Biochemist: The target is an NHL repeat-containing protein from Bdelloidea, possibly a single domain of it: MDENGSLYGVDNGKDEVRRYRRGESQGTVIAGGNGSGNRLDQLSYPRYVFVDRDHSVYVSDLVNHRVMKWVEGAKQGIVVAGGQGS

The starting design is a 75-residue minibinder: DITFVFTADMTDEEAEEALKDFKREIKKYLKKLKKKGNKKLLKKAKKMFKEFLSIFLKYYGEDLTDDEFEDFLNN

Co-folded model of the target and the binder:
């Protein structure tokens, strides 16, 4: 839970990270949510997440062997570590 | 499935428990990659986990060296 009472969850079956604001029954997709894959708008088996104070989301995109940064409101992530096949 | 979410407002106790679970899970994943015998992929995965941990620790004002990461994995 963050300082505003929001909860964060990773759904690796849908390859997305969701934020649940206080009083909301359904979450908002804040990373991924465009199917499983290696595109910048996709994740594949996301597992570990760090949410910073600016609400940027760092996701370990496990199958793609990369760490992605998703700025709050972004439609795609930025690779900040890993991600190439060599 | 266990979800490992770290936030900026975690107490030291919460962060310690999350890191312990993180370590256990990444060790399991790295062991599976080692069994597959692809040393390049194993190196890539270790680097990814080190970078993720570095991002988290840097937010708390700490730097993570390669030696410290190896100690983290082996302890």
């Amino acid at each position: 839970m963050d300082e505003n009472g929001s909860l964060y969850g990773v759904d690796n079956g849908k390859d997305e990270v969701r934020r649940y604001r206080r009083g909301e029954s359904q979450g908002t997709v804040i990373a991924g949510g465009n199917g499983s894959g290696n595109r910048l708008d996709q994740l594949s088996y996301p597992r570990y997440v760090f949410v910073d104070r600016d609400h940027s989301v760092y996701v370990s995109d496990l199958v793609n062997h990369r760490v992605m940064k998703w700025v709050e409101g972004a439609k795609q992530g930025i690779v900040v570590a890993g991600g190439q096949g060599s | 499935d266990i979800t490992f979410v770290f936030t900026a407002d975690m107490t030291d106790e919460e962060a310690e428990e999350a890191l312990k679970d993180f370590k256990r899970e990444i060790k399991k994943y790295l062991k599976k990659l080692k069994k597959k015998g692809n040393k390049k992929l194993l190196k890539k995965a270790k680097k990814m986990f080190k970078e993720f941990l570095s991002i988290f620790l840097k937010y708390y004002g700490e730097d993570l060296t390669d030696d410290e990461f190896e100690d983290f994995l082996n302890n």

How does it sit on the target?

Structural biologist: Every structure and binding outcome here is computed rather than measured. The binder's first strand pairs with a target strand, with F4, F6 and the nearby loop residue A8 making backbone hydrogen bonds to target V49 and V51. Its first helix rests F22 and I26 on target Y48, while E25 forms a salt bridge with target R47. Its second helix runs from target H65 across to F50 and R53, with binder F52 in the middle, against target Y48, V49, F50 and V67.

Biochemist: What does L41K do in the binder's second helix?

Structural biologist: Predicted affinity stays about the same. Leucine rests against target H65, whereas lysine finds no lasting partner, which suggests that this contact contributes little. The starting design remains the current lead.

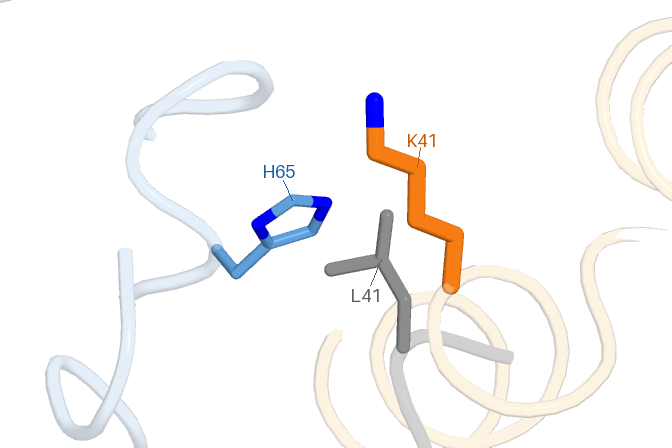
L41K beside target H65, with the old side chain in gray, the new one in orange and the target's residues in blue. Each close-up shows one of several predicted models, with close polar atoms joined by dashes; only those that persist from model to model count as bonds in the text.

Biochemist: And V5L, on the strand?

Structural biologist: It is predicted to bind about as tightly, so the swap is left out. Leucine touches the same target residues as valine, Y8 and V49, and its extra carbon seems to bring no advantage.

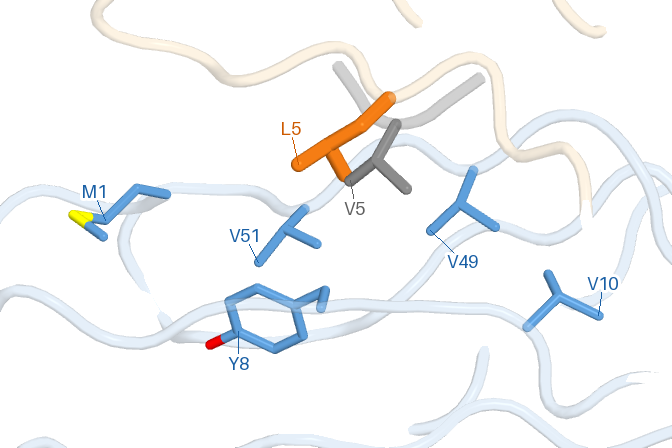
V5L among target M1, Y8, V10, V49 and V51.

Biochemist: What about D1E, F4W and F49V together?

Structural biologist: Predicted affinity decreases, and the candidate is dropped. E1 gains a hydrogen bond to target N12 and a salt bridge to target R47, and W4 keeps the old phenylalanine's contacts. At binder position 49, however, the short valine loses touch with target Y48 and L62. That lost packing may be the cost, though no swap is isolated.

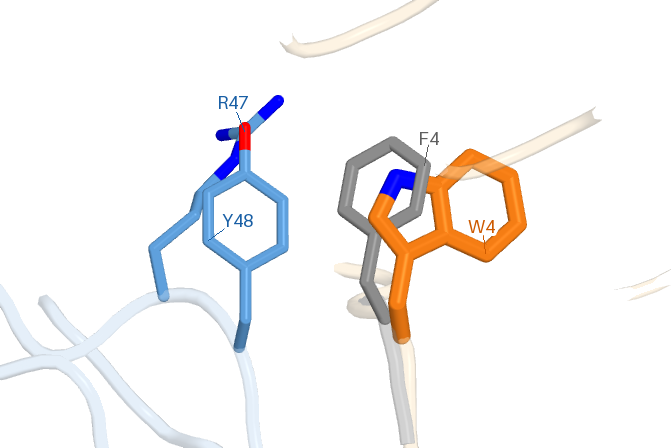
F4W next to target R47 and Y48.

Biochemist: How does L41F fare?

Structural biologist: There is no real change in predicted affinity, so leucine stays. Phenylalanine lies against target H65 as leucine does, and the aromatic ring finds no additional partner.

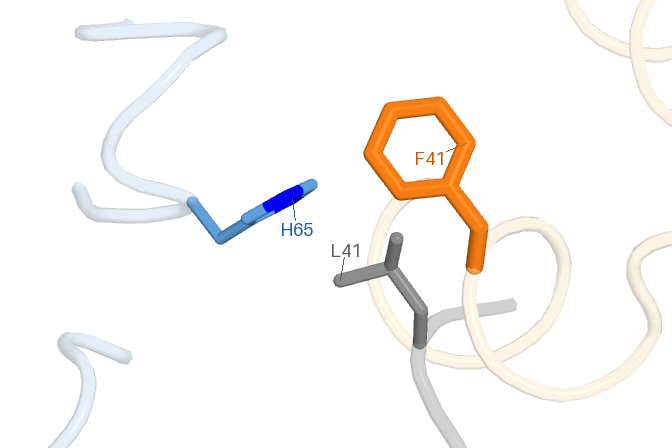
L41F alongside target H65.

Biochemist: What happens with T7Y, on the strand?

Structural biologist: This candidate is predicted to bind more tightly and becomes the current lead. Threonine only grazes target M1, F50 and V51. Tyrosine nestles against target M1, D2, Y8 and V51 and hydrogen-bonds to the backbone of M1 and Y8. A large ring with a polar tip probably fills space that threonine leaves open.

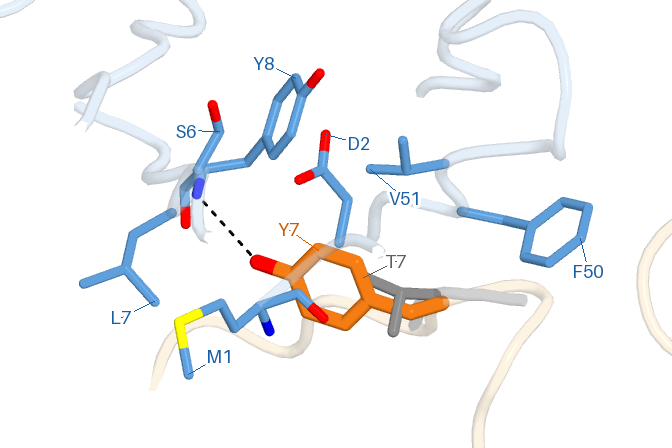
T7Y among target residues including M1, D2, Y8 and V51.

Biochemist: What if V5M, D9H and K44E are added to that?

Structural biologist: The result is predicted to bind more weakly, and none is kept. M5 retains valine's partners, H9 removes a negative charge near target E3, and E44 adds a hydrogen bond to target H65. Those changes don't explain the decline. Elsewhere, binder E25 loses its salt bridge to target R47, which may contribute.

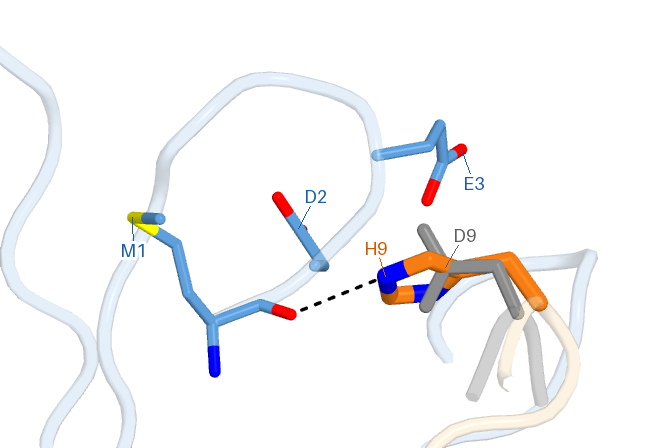
D9H near target M1, D2 and E3.

Biochemist: And T3V with I26V and E51F?

Structural biologist: Predicted affinity decreases sharply, so the current lead stands. V3 settles against target V10, and F51 reaches target V67 and V80 as well as A81. But the shorter V26 nearly loses target Y48, and binder A8 stops packing against target F50 and D52. The new hydrophobic contacts may not repay those losses, though the blame can't be divided.

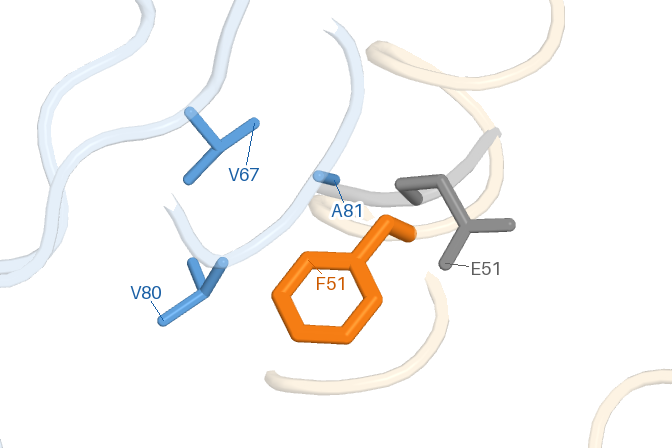
E51F with target V67, V80 and A81.

Biochemist: What does E25D do in the first helix?

Structural biologist: Predicted affinity increases, and D25 joins Y7 in the current lead. Aspartate keeps the salt bridge to target R47 and adds both packing and a hydrogen bond with target Y48. Being one carbon shorter apparently places the carboxylate where it can serve both neighbours.

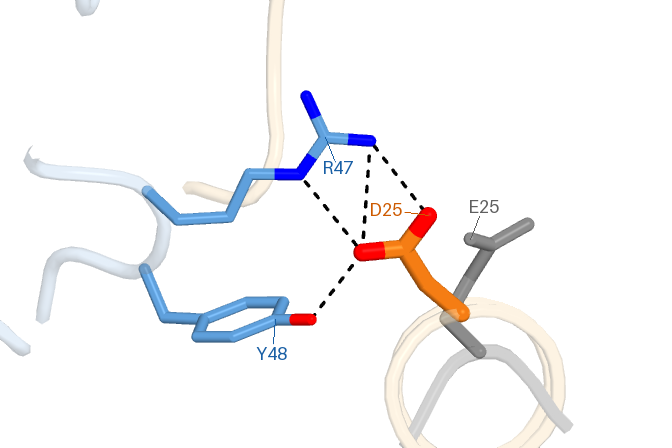
E25D beside target R47 and Y48.

Biochemist: How about A8E, K44L and I55L?

Structural biologist: That candidate is predicted to bind far more weakly and is set aside. E8 keeps alanine's contacts and adds a hydrogen bond to the backbone of target R53, L44 still touches target H65, and L55 trades target F50 for V67. A new negative charge beside target D52, or poorer cover of target F50, could be responsible.

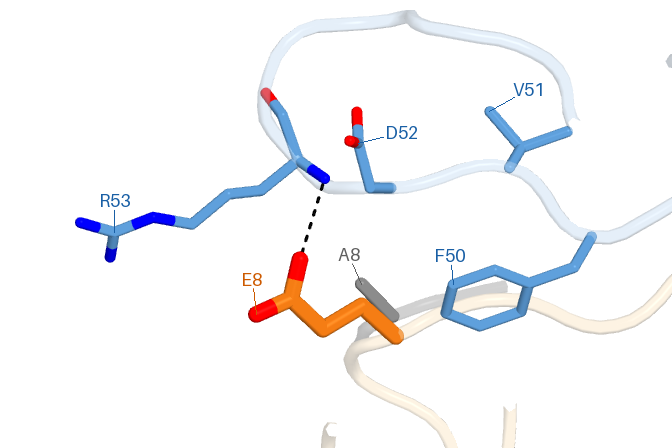
A8E against target F50, V51, D52 and R53.

Biochemist: What comes of F4N, A45L and F52K?

Structural biologist: Predicted affinity falls steeply, and the swaps are discarded. The binder can't be placed reliably, so its new contacts are unknown. In the current lead, F4 and F52 both lie against target Y48, while A45 just brushes target H65. Replacing two rings with polar side chains, one charged and facing a hydrophobic patch, plausibly undermines the interface.

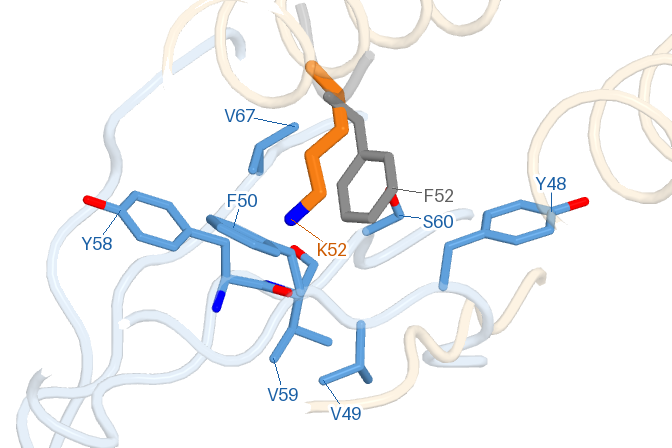
F52K laid onto the earlier design's pose, near target residues including Y48, V49, F50 and V67.

Biochemist: And T3S, E17Q and F49L?

Structural biologist: Together they are predicted to bind more tightly, so all three enter the current lead. T3 makes only glancing contact, whereas S3 hydrogen-bonds to the backbone of target V10. Position 17 has no stable partner either way. L49 gives up target L62 but, unlike the earlier valine, still reaches target Y48, and binder M48 gains target V67. No single swap can take the credit.

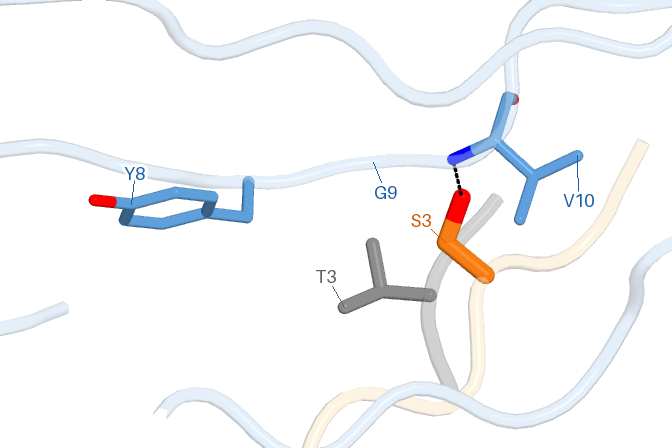
T3S beside target Y8, G9 and V10.

Biochemist: What does L41K do in this background?

Structural biologist: Again predicted affinity holds level, and leucine is retained. Lysine only skims target H65, another hint that close packing there is dispensable.

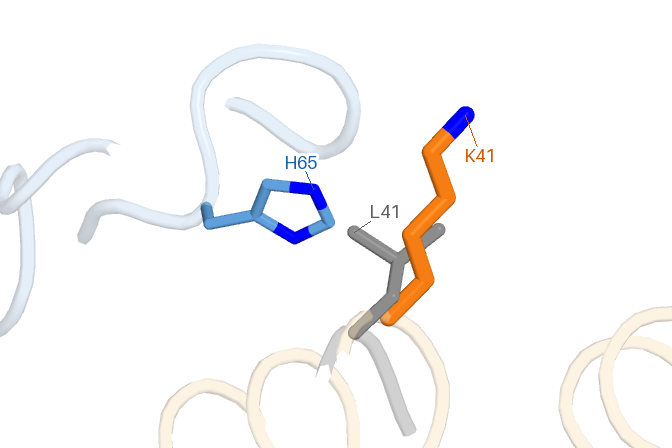
L41K near target H65.

Biochemist: And K32R, in the first helix?

Structural biologist: Predicted binding is essentially unchanged, as is the current lead. Both side chains are positive, and neither engages the target consistently.

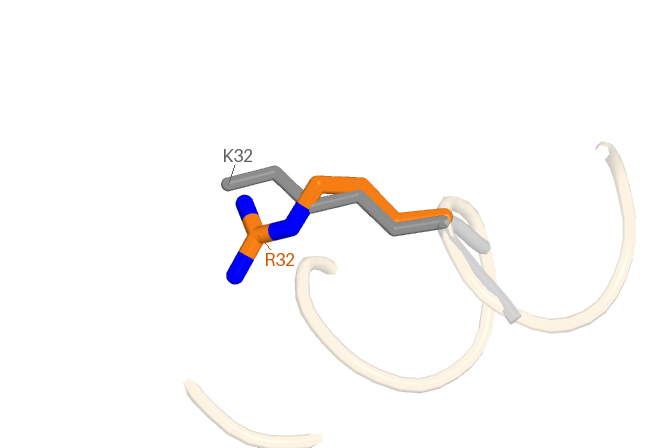
K32R, with no target residue close enough to be drawn.

Biochemist: What about Y29E, on the same helix?

Structural biologist: It comes out about even in predicted affinity and isn't adopted. Tyrosine leans on target L62. Glutamate keeps that contact and adds a hydrogen bond to target Y45 and a salt bridge to target R47. The cost of stripping water from charged groups may cancel what those bonds offer.

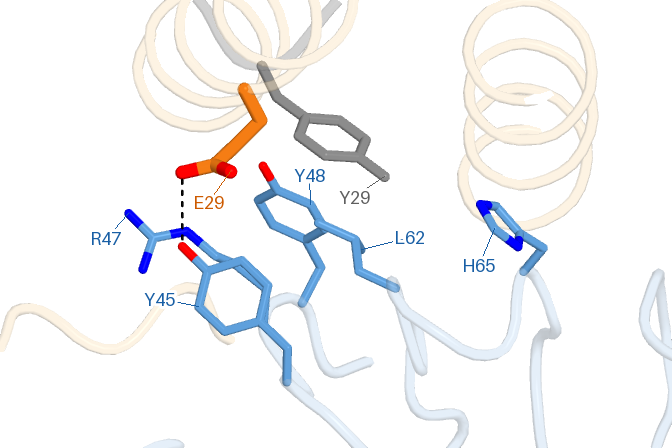
Y29E among target Y45, R47, Y48, L62 and H65.

Biochemist: How does L41H compare?

Structural biologist: It is predicted to bind much like the current lead, which stays. Histidine takes over leucine's contact with target H65, and the position seems indifferent to the chemistries tried.

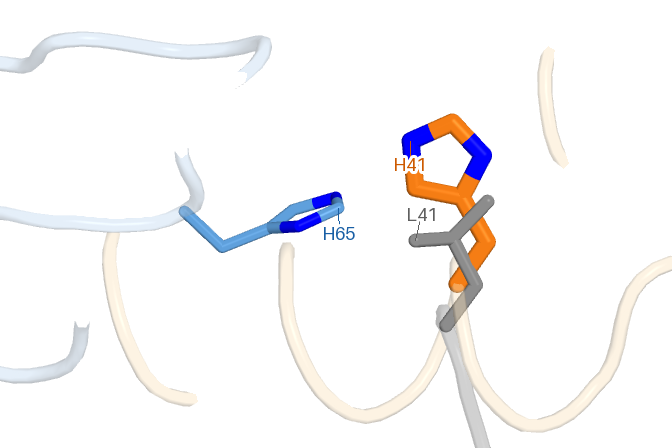
L41H next to target H65.

Biochemist: What about F4Y, on the strand?

Structural biologist: Predicted affinity hardly moves, so F4 remains. Tyrosine preserves the packing against target R47 and Y48 and the backbone pairing with target V49. The ring appears to do the packing, with no evident role for the hydroxyl.

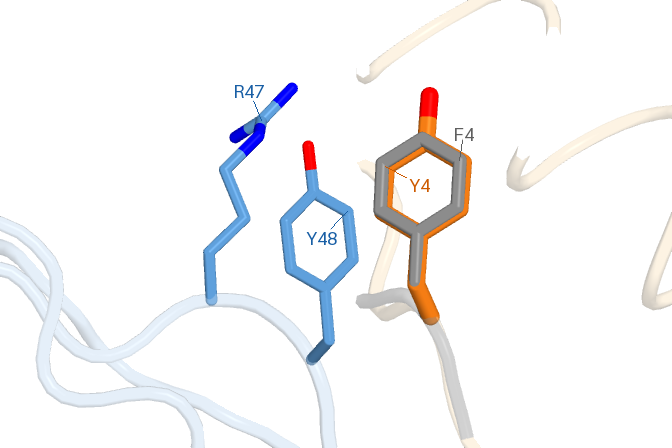
F4Y against target R47 and Y48.

Biochemist: What happens with Y7P, L41R and Y59G?

Structural biologist: There is a large decrease in predicted affinity, and none is carried forward. R41 still meets target H65, but P7 loses most of tyrosine's contacts, including the hydrogen bond to target Y8. Proline also lacks a backbone NH and tends to disrupt strands. G59 gives up target F50 and D52 and scarcely reaches R53. The two lost tyrosines are the likeliest causes.

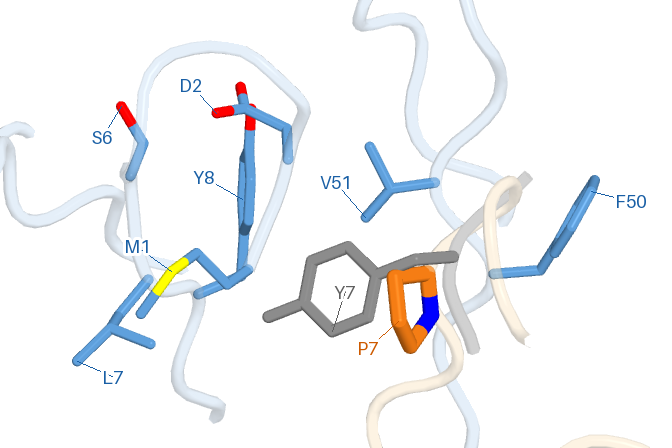
Y7P among target residues including M1, D2, Y8 and V51.

Biochemist: And I2G, M48V and Y59G?

Structural biologist: This candidate is predicted to bind more weakly, so the current lead holds. G2 gains a backbone hydrogen bond to target R47. V48 keeps target H65 and R66 but loses L62 and V67, and G59 loses all of tyrosine's contacts. Thinner packing along the second helix probably outweighs the new bond.

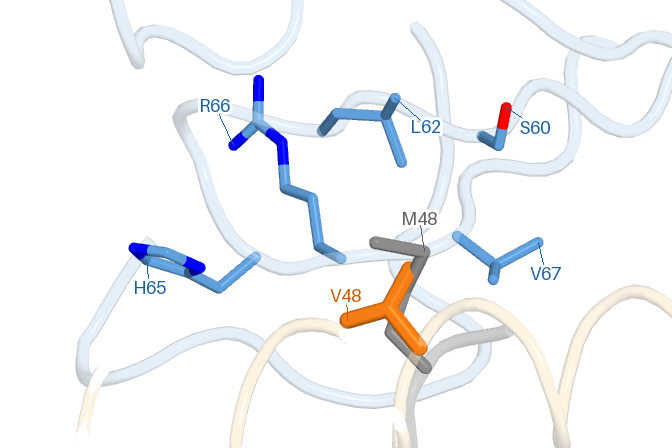
M48V facing target S60, L62, H65, R66 and V67.

Biochemist: What about M48V with Y59R and F72W?

Structural biologist: Predicted affinity decreases, and these are left out too. V48 again misses target L62 and V67. R59 keeps target F50, forms a salt bridge with D52 and hydrogen-bonds to Y58, but loses target R53. Position 72, in the binder's third helix, has no lasting contact before or after. M48V is a suspect in both candidates, though it never appears alone.

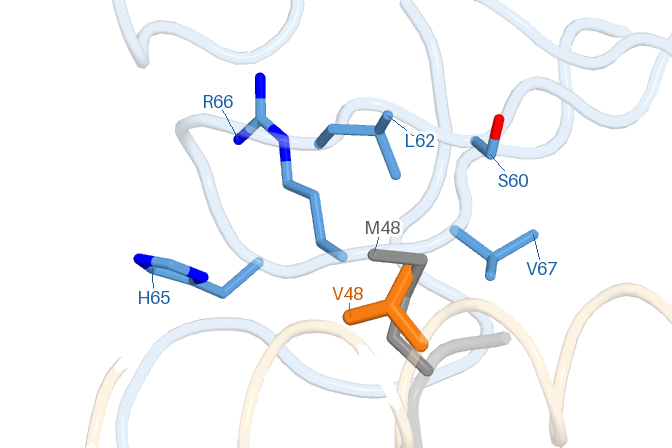
M48V with target S60, L62, H65, R66 and V67 nearby.

Biochemist: Which design is best overall?

Structural biologist: The one carrying T3S, T7Y, E17Q, E25D and F49L: DISFVFYADMTDEEAEQALKDFKRDIKKYLKKLKKKGNKKLLKKAKKMLKEFLSIFLKYYGEDLTDDEFEDFLNN

It is predicted to bind far more tightly than the starting design, and its interface is modelled with confidence.

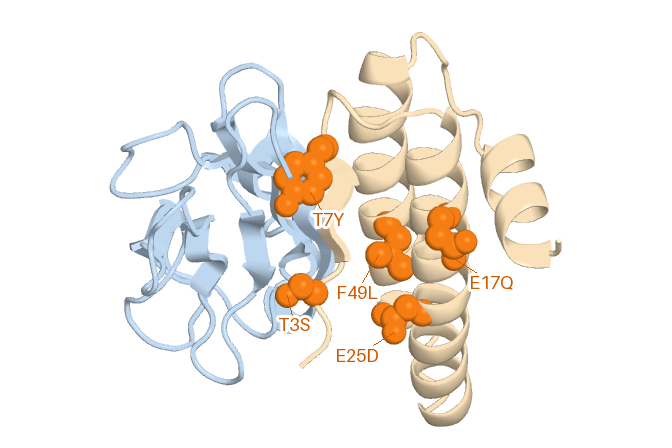
The whole final complex, with the target in pale blue, the binder in pale orange and the side chains that differ from the start as orange spheres.

Biochemist: So what does this target want from a binder?

Structural biologist: The predictions favor a strand paired with target V49 and V51, with aromatic rings at binder positions 4 and 6. The clearest gains are a tyrosine at 7, reaching target M1 and Y8, and a short acid at 25, engaging target R47 and Y48. Serine at 3 and leucine at 49 are favored only as part of a group.

The best model also covers target Y48, F50 and V67 with hydrophobic and aromatic side chains, including binder I26, M48, F52, I55 and Y59. Combinations that shrink or reshape these, or put a charge at 8 or 52 or a proline at 7, lower predicted affinity and are best avoided, although their individual effects are unresolved. Binder position 41 tolerates varied chemistry, and extra polar bonds, as at 29, bring no automatic gain in predicted affinity.